# Mutating a nanobody at its interface with a WYL domain-containing protein

## The starting design

The starting design is a 126-residue nanobody modelled against a WYL domain-containing protein from Enterobacterales, possibly just one domain of it. All structures and reported effects on binding come from computation, not experiment.

Target sequence: MLGSPSKRLEDLSLVQRDRLAYIDFRLYFFGEIGRPDLIERFGVAPAGATRDLALYREIVPHNITFDGSNKIYRIGQAFSPLF

Starting nanobody: QVQLVESGGGLVQAGGSLRLSCAVSGRTSSIYSTGWFRQAPGKEREFVATIIWSRGATLYADSVKGRFTISRDTAKNMVFLQMNSLKIEDTALYYCAVLLRPPPGGTVPHSSYDYWGQGTQVTVSS

In silico complex, binder last:
């Protein structure tokens, strides 16, 4: 049985939750987020930014989609704020 | 059904500081984020800063990073914009705005703010 999105958050550190909240917000407010946005905001390595985006997509797959042409993530049509 | 009232604008010398306030009232349980935008004469309205209600997470435009700080007083439903090291380019009408959470079961992408205040003028002089 899959856990609820909120329950998945309880297993994460406060720092991890802050990074996911940033993804959630940028998708909702700007409609997009890229790895550079996470690197600039939090100082994470590129691999860390990749893991954050992958984790977000795992928790709320309908919130996010990848635009391969522009190498950027965009807001999904069934977006429901994780936070 | 959310009302926003900005205050704290005024005339200030370059290098100075100013603190804007936004009183948020009405149905605040539906708020996702509260933010600040600004519009200078002849320019498009631009994003300045926002704060997510549930986590206090913040986001800033590149032009204000390190100089402006957004914060929230949850007990008073107030949002503040502390503006330091002001530049002439910061001159604008500053708006507080609210982005609502989408309704349950009817989720649609939402990329624009739902409620806006009337704005407070900030003028930075040399």
């Amino acid at each position: 049985m899959l856990g609820s999105p909120s329950k998945r958050l309880e297993d994460l550190s406060l720092v991890q939750r802050d990074r996911l909240a940033y993804i959630d917000f940028r998708l909702y407010f700007f409609g997009e987020i890229g790895r550079p946005d996470l690197i600039e905001r939090f100082g994470v390595a590129p691999a860390g930014a990749t893991r954050d985006l992958a984790l977000y997509r795992e928790i709320v797959p309908h919130n996010i989609t990848f635009d391969g042409s522009n190498k950027i993530y965009r807001i999904g049509q069934a977006f429901s704020p994780l936070f | 059904q959310v009302q926003l009232v900005e205050s704290g604008g005024g005339l200030v010398q370059a290098g100075g500081s100013l603190r804007l306030s936004c009183a948020v009232s009405g149905r605040t349980s539906s708020i996702y984020s509260t933010g600040w935008f600004r519009q200078a004469p002849g320019k498009e309205r631009e994003f300045v800063a926002t704060i997510i209600w549930s986590r206090g997470a913040t986001l800033y435009a590149d032009s204000v990073k390190g100089r402006f700080t957004i914060s929230r007083d949850t007990a008073k439903n107030m949002v503040f914009l502390q503006m330091n090291s002001l530049k002439i380019e910061d001159t604008a009408l500053y708006y507080c705005a609210v982005l609502l959470r989408p309704p349950p079961g009817g989720t649609v992408p939402h990329s624009s703010y739902d409620y806006w205040g009337q704005g407070t003028q900030v003028t930075v002089s040399s």

Numbering runs sequentially along each chain, not by an antibody scheme. The nanobody covers a helical surface bearing the target's A21, Y22, F25, Y28, F29 and F30, and reaches its loop residues P81 and F83. CDR1 and CDR2 gather around F25, CDR3 lies along Y28 and the loop, and framework phenylalanines meet F29. All mutations are in the nanobody, and each candidate is compared with the running best, initially the starting design.

## CDR2 and a CDR3 serine

The first candidate combines I to A at position 52 with R to F at position 55. I52 rests on the target's A21 and F25, while R55 touches F83, forms a salt bridge with D18 and lies against the like-charged R17. This variant is predicted to be much the stronger binder and becomes the running best. A52 keeps the F25 contact, and F55 nestles against A21, F25 and F83. Relieving repulsion and covering a nonpolar patch probably outweigh the lost salt bridge, and alanine may make room for the ring, but the two contributions cannot be separated.

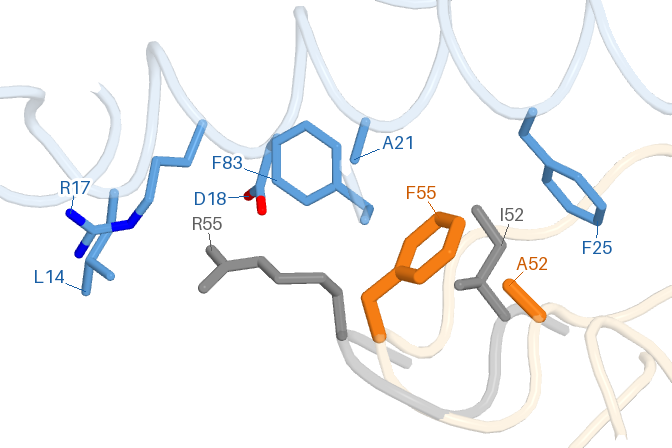
Mutations at 52 (I to A) and 55 (R to F), with old side chains gray, new ones orange and target residues, including R17, D18, A21, F25 and F83, blue. Throughout, dashed lines are the polar contacts of just the one model drawn; the text follows the consensus of the predictions, so the two can differ.

The next mutation is S to N at position 112, a CDR3 site without lasting target contact. It is likely a wash for binding and is not kept. Asparagine finds no partner either, which may explain the indifference.

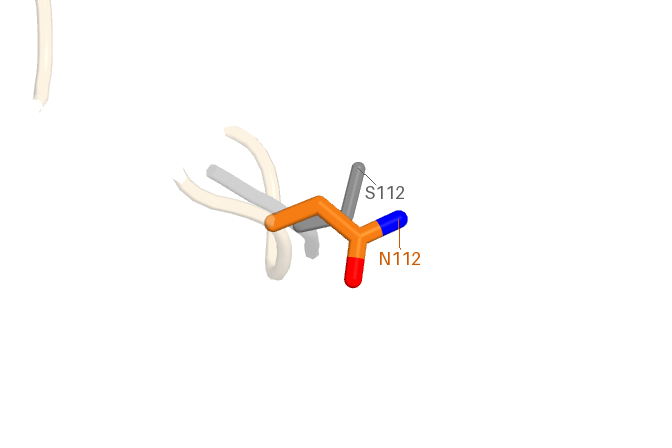
S to N at position 112, with no target residue near enough to draw.

I to R at position 51 replaces a residue that only grazes the target's F25. It produces weaker predicted binding and is dropped. Arginine grazes F25 too, so the contacts explain little; a charge here may disturb the nanobody's own packing.

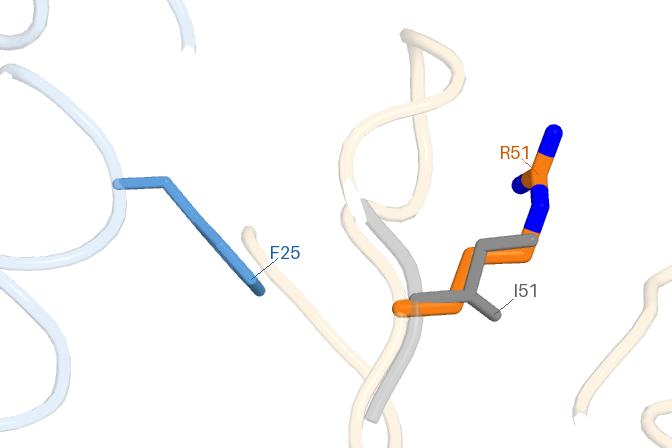
I to R at position 51, with the target's F25.

T to D at position 50 alters a side chain lying against the target's F25 and F29. The variant is predicted to be a far weaker binder and is set aside. Aspartate meets the same rings, probably at the cost of stripping water from a charge they cannot compensate.

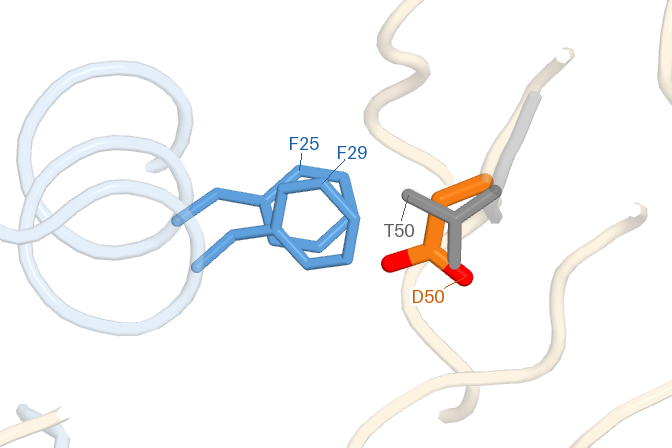
T to D at position 50, beside the target's F25 and F29.

G to T at position 56 adds a side chain where glycine makes no consistent target contact. It is likely an improvement in binding, and this candidate becomes the running best. T56 leans on the target's D18, and the nanobody's Y32 picks up F29, although F47 loses F29 and P102 loses Y28. Threonine may help by extending the interface or steadying the loop.

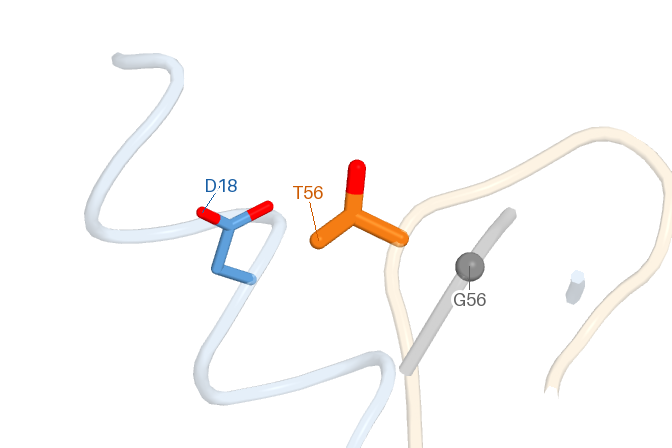
G to T at position 56, with the target's D18.

## Around the target's aromatic residues

L to I at position 59 changes a residue cradled by the target's Y22, F25, R26, F29 and F30. The result is weaker predicted binding, so leucine stays. Isoleucine gives up Y22 and F29, and the nanobody's T56 leaves D18. Branching closer to the backbone apparently fits this site less well.

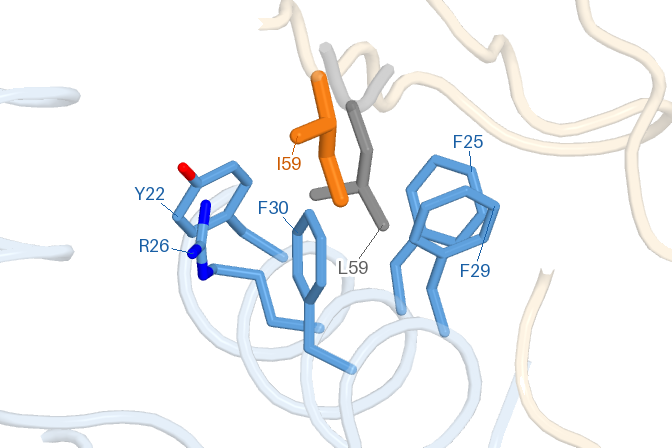
L to I at position 59, among the target's Y22, F25, R26, F29 and F30.

Another candidate pairs L to G at position 99 with P to L at position 109. L99 sits against the target's Y28 and F29, whereas P109 merely brushes Y28. The variant is modelled as the weaker binder and is not kept. G99 scarcely reaches Y28, and L109 has no stable contact. Lost nonpolar coverage is a plausible cause, though either mutation could contribute.

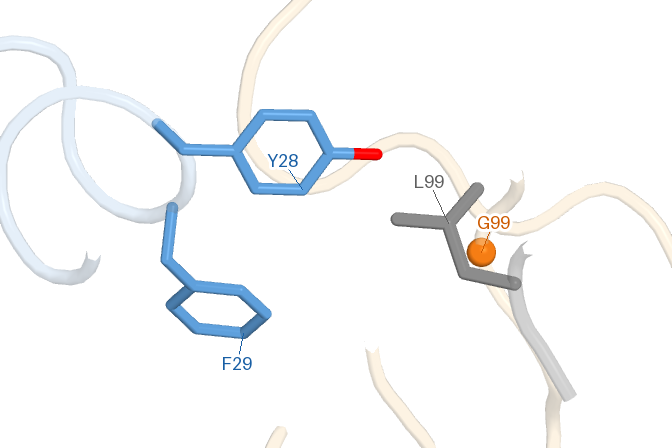
L to G at position 99, with the target's Y28 and F29.

Y to N at position 32 replaces a CDR1 ring touching the target's F25, Y28, F29 and P81. It is likely a major setback for binding and is discarded. The variant cannot be placed reliably on the target, so its contacts are unknown. A small amide presumably cannot span the surface that tyrosine covers.

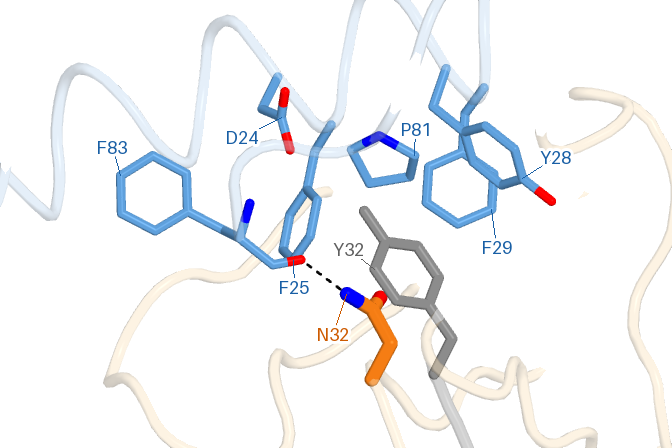
Y to N at position 32, with target residues including F25, Y28, F29 and P81.

A to Q at position 57 comes together with L to N at position 99. A57 touches the target's F25, and L99 touches Y28 and F29. The pair yields weaker predicted binding and is dropped. Q57 hydrogen-bonds to D18 and R41 and lies against A21, Y22 and F25, while N99 keeps leucine's partners and hydrogen-bonds to Y28. The new bonds may not repay the cost of burying polar groups, but neither mutation is tested alone.

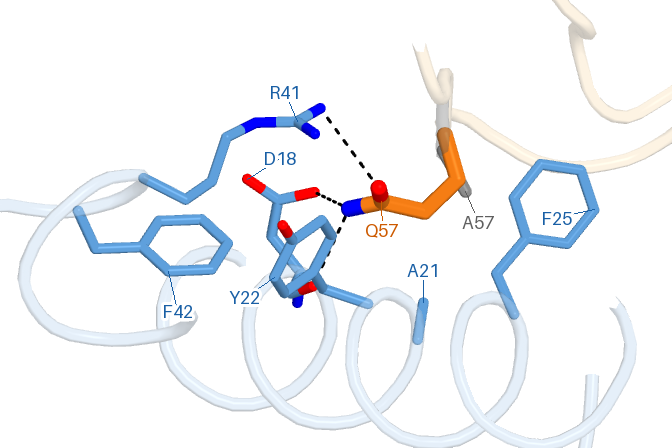
A to Q at position 57, with target residues including D18, A21, Y22, F25 and R41.

I to V at position 51 accompanies T to L at position 58. Both original residues skim the target's F25, and T58 also skims Y22. The variant is expected to bind more weakly and is not adopted. Contacts remain marginal, with L58 now also brushing R41, and offer no clear explanation.

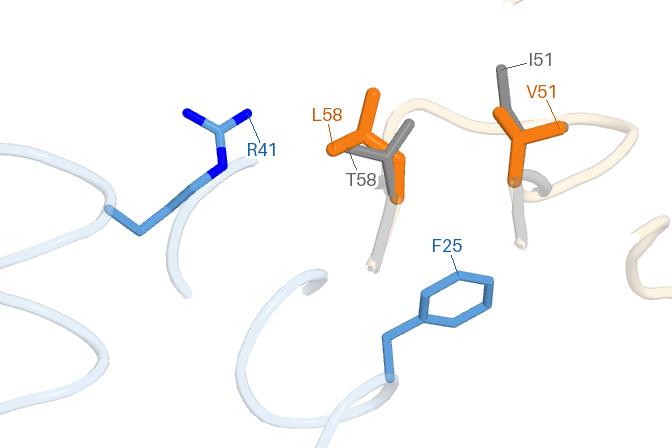
I to V at position 51 and T to L at position 58, with the target's F25 and R41.

L to G at position 59 removes the side chain seated among the target's Y22, F25, R26, F29 and F30. It is likely a large setback for binding and is rejected. Glycine retains only a faint touch on F25. The nanobody's Y32 gains hydrogen bonds to D24 and the F25 backbone, but these apparently cannot offset the emptied site.

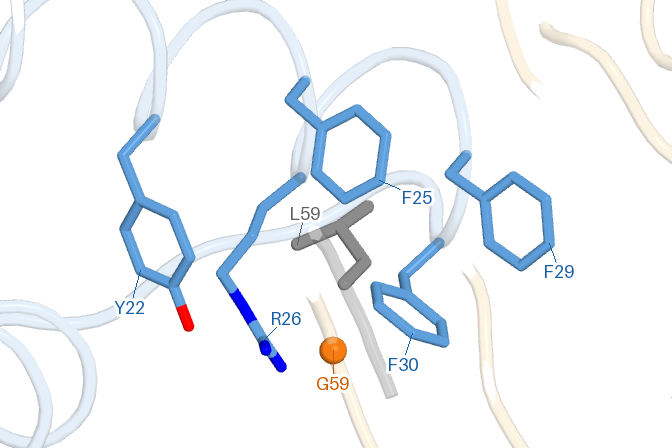
L to G at position 59, amid the target's Y22, F25, R26, F29 and F30.

L to F at position 59 puts a ring into that same cluster. It produces much weaker predicted binding and is not retained. F59 reaches the target's Y22, R26 and F30 but loses F25 and F29, suggesting that a larger, flat side chain cannot settle where leucine does.

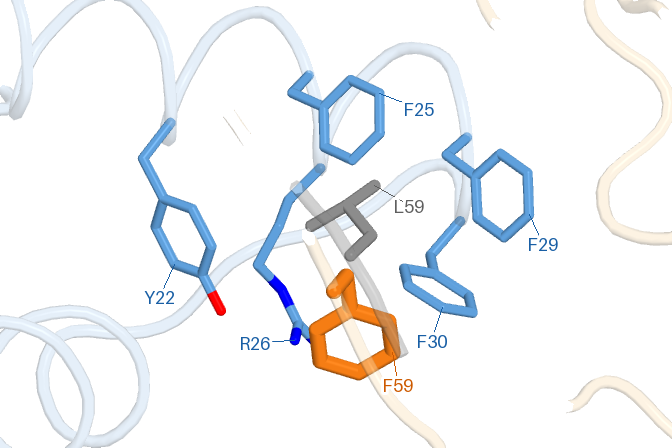
L to F at position 59, with the target's Y22, F25, R26, F29 and F30.

L to F at position 59 is then combined with H to R at position 110. In the running best, L59 occupies its cluster, while H110 touches the target's F29 and F30 and hydrogen-bonds to the backbone of Y28, F29 and G31. The variant is predicted to be far weaker and is dropped. F59 holds only F30, and R110 just brushes F29. Because the position 59 mutation alone causes a large loss, arginine's share is unclear.

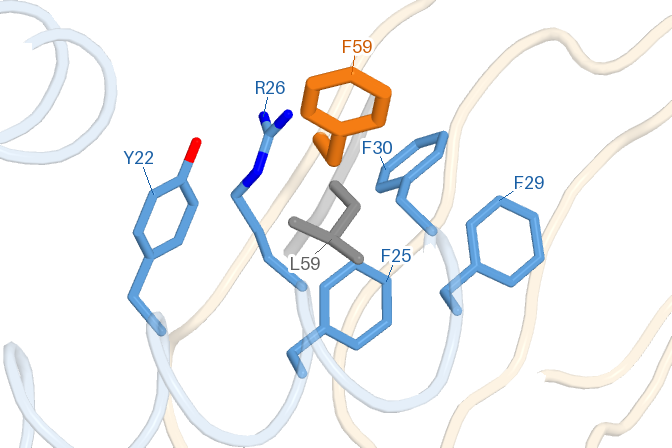
L to F at position 59 in the double mutant, with the target's Y22, F25, R26, F29 and F30.

L to M at position 59 offers the same target cluster an unbranched chain. It is likely a substantial setback for binding, and leucine remains. Methionine keeps leucine's partners except Y22, but the nanobody shifts on the target, its F47 losing F30 and its P102 losing P81. Leucine's shape, beyond its hydrophobicity, seems to set the fit.

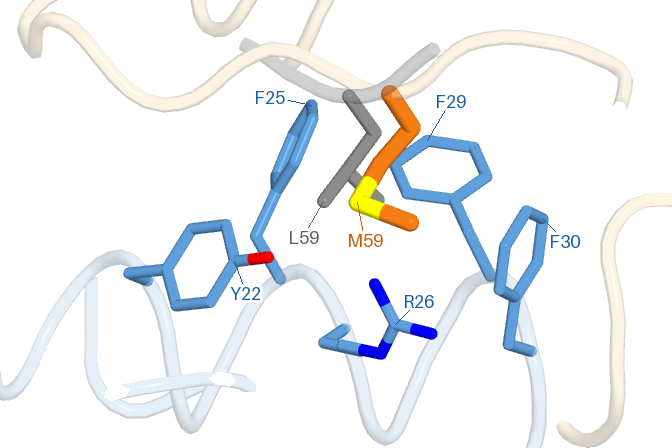
L to M at position 59, beside the target's Y22, F25, R26, F29 and F30.

## Across the three CDRs

Y to L at position 32 exchanges the ring touching the target's F25, Y28, F29 and P81 for an aliphatic group. Predicted binding falls steeply, and tyrosine stays. As with asparagine, no dependable placement emerges, which suggests that nonpolar character cannot substitute for tyrosine's breadth.

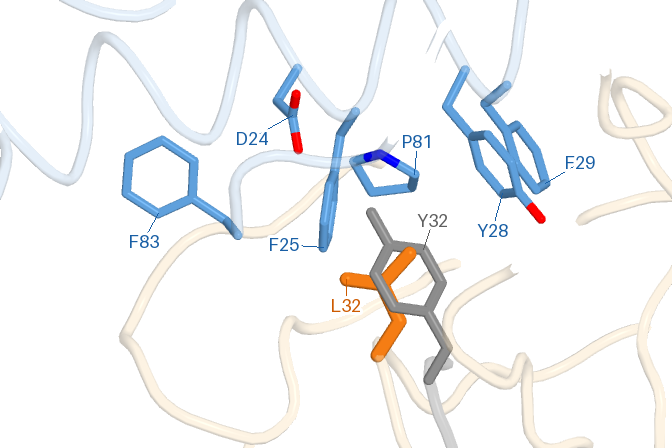
Y to L at position 32, with target residues including F25, Y28, F29 and P81.

I to L at position 51 revisits a residue at the fringe of the target's F25. The variant is predicted to be neither stronger nor weaker, and the running best stands. Leucine is equally peripheral and, unlike arginine, probably preserves the local packing.

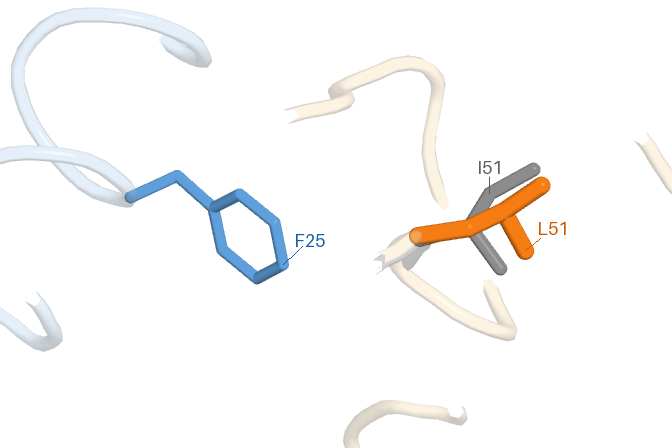
I to L at position 51, with the target's F25.

F to R at position 55 is paired with H to V at position 110. F55 covers the target's A21, F25 and F83, and H110 contacts F29, F30 and the neighboring backbone. Together they are likely a severe setback for binding and are discarded. The model gives no trustworthy arrangement of the complex. Restoring a charge near the target's R17 and losing histidine's hydrogen bonds could each matter.

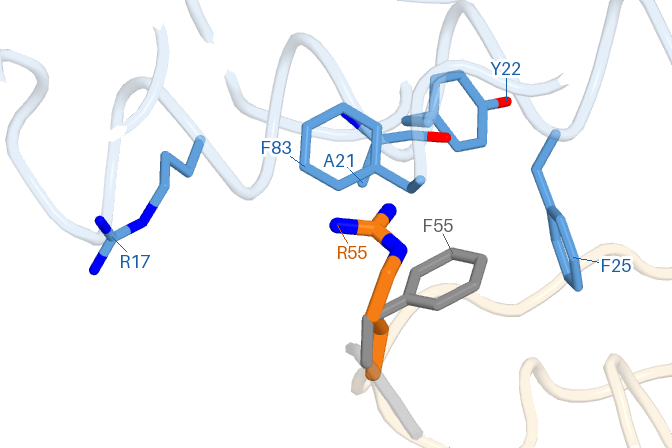
F to R at position 55, overlaid on the earlier design's pose, with the target's R17, A21, Y22, F25 and F83.

P to R at position 102 replaces a CDR3 residue resting on the target's P81. It produces tighter predicted binding and becomes the running best. Arginine only glances off Y28, so direct contacts do not explain the gain; removing proline may let the loop settle differently.

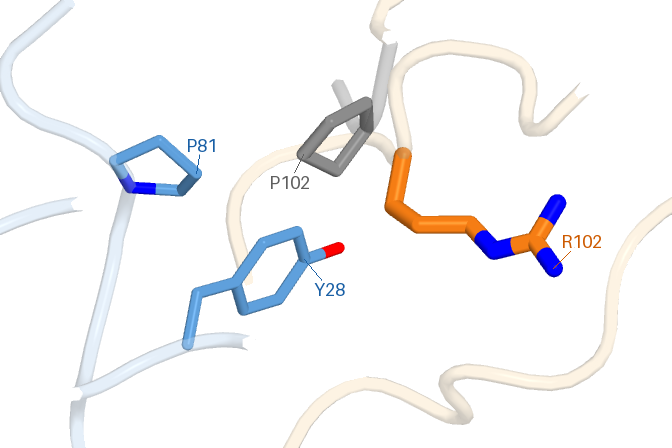
P to R at position 102, with the target's Y28 and P81.

## The final interface

The best design overall carries A52, F55, T56 and R102. Its interface is modelled with confidence, and it is predicted to bind far better than the starting design.

Final nanobody: QVQLVESGGGLVQAGGSLRLSCAVSGRTSSIYSTGWFRQAPGKEREFVATIAWSFTATLYADSVKGRFTISRDTAKNMVFLQMNSLKIEDTALYYCAVLLRRPPGGTVPHSSYDYWGQGTQVTVSS

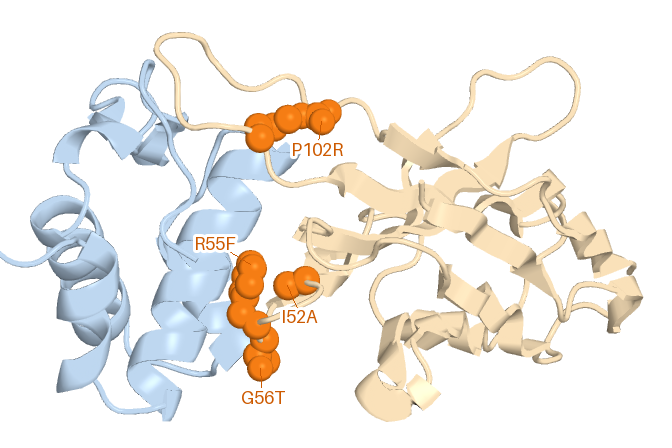
The final complex, with the target pale blue, the nanobody pale orange and side chains that differ from the start as orange spheres.

The predictions favor close-fitting, uncharged coverage of the target's F25, Y28 and F29. On the nanobody, that means tyrosine at 32 and leucine at 59, where every tested replacement lowers predicted binding, and threonine rather than aspartate at 50. They also favor phenylalanine at 55 paired with alanine at 52, threonine at 56 beside the target's D18, and arginine over proline at 102. L99 and H110 appear worth keeping, though both are changed only in double mutants and H110 has no clear contact in the final model. Conservative swaps at 51 (leucine) and 112 (asparagine) make little predicted difference.

The models argue against placing charge at 50 or 51, shrinking the side chain at 32, reshaping the one at 59, and counting on extra hydrogen bonds to make up for a poorer nonpolar fit.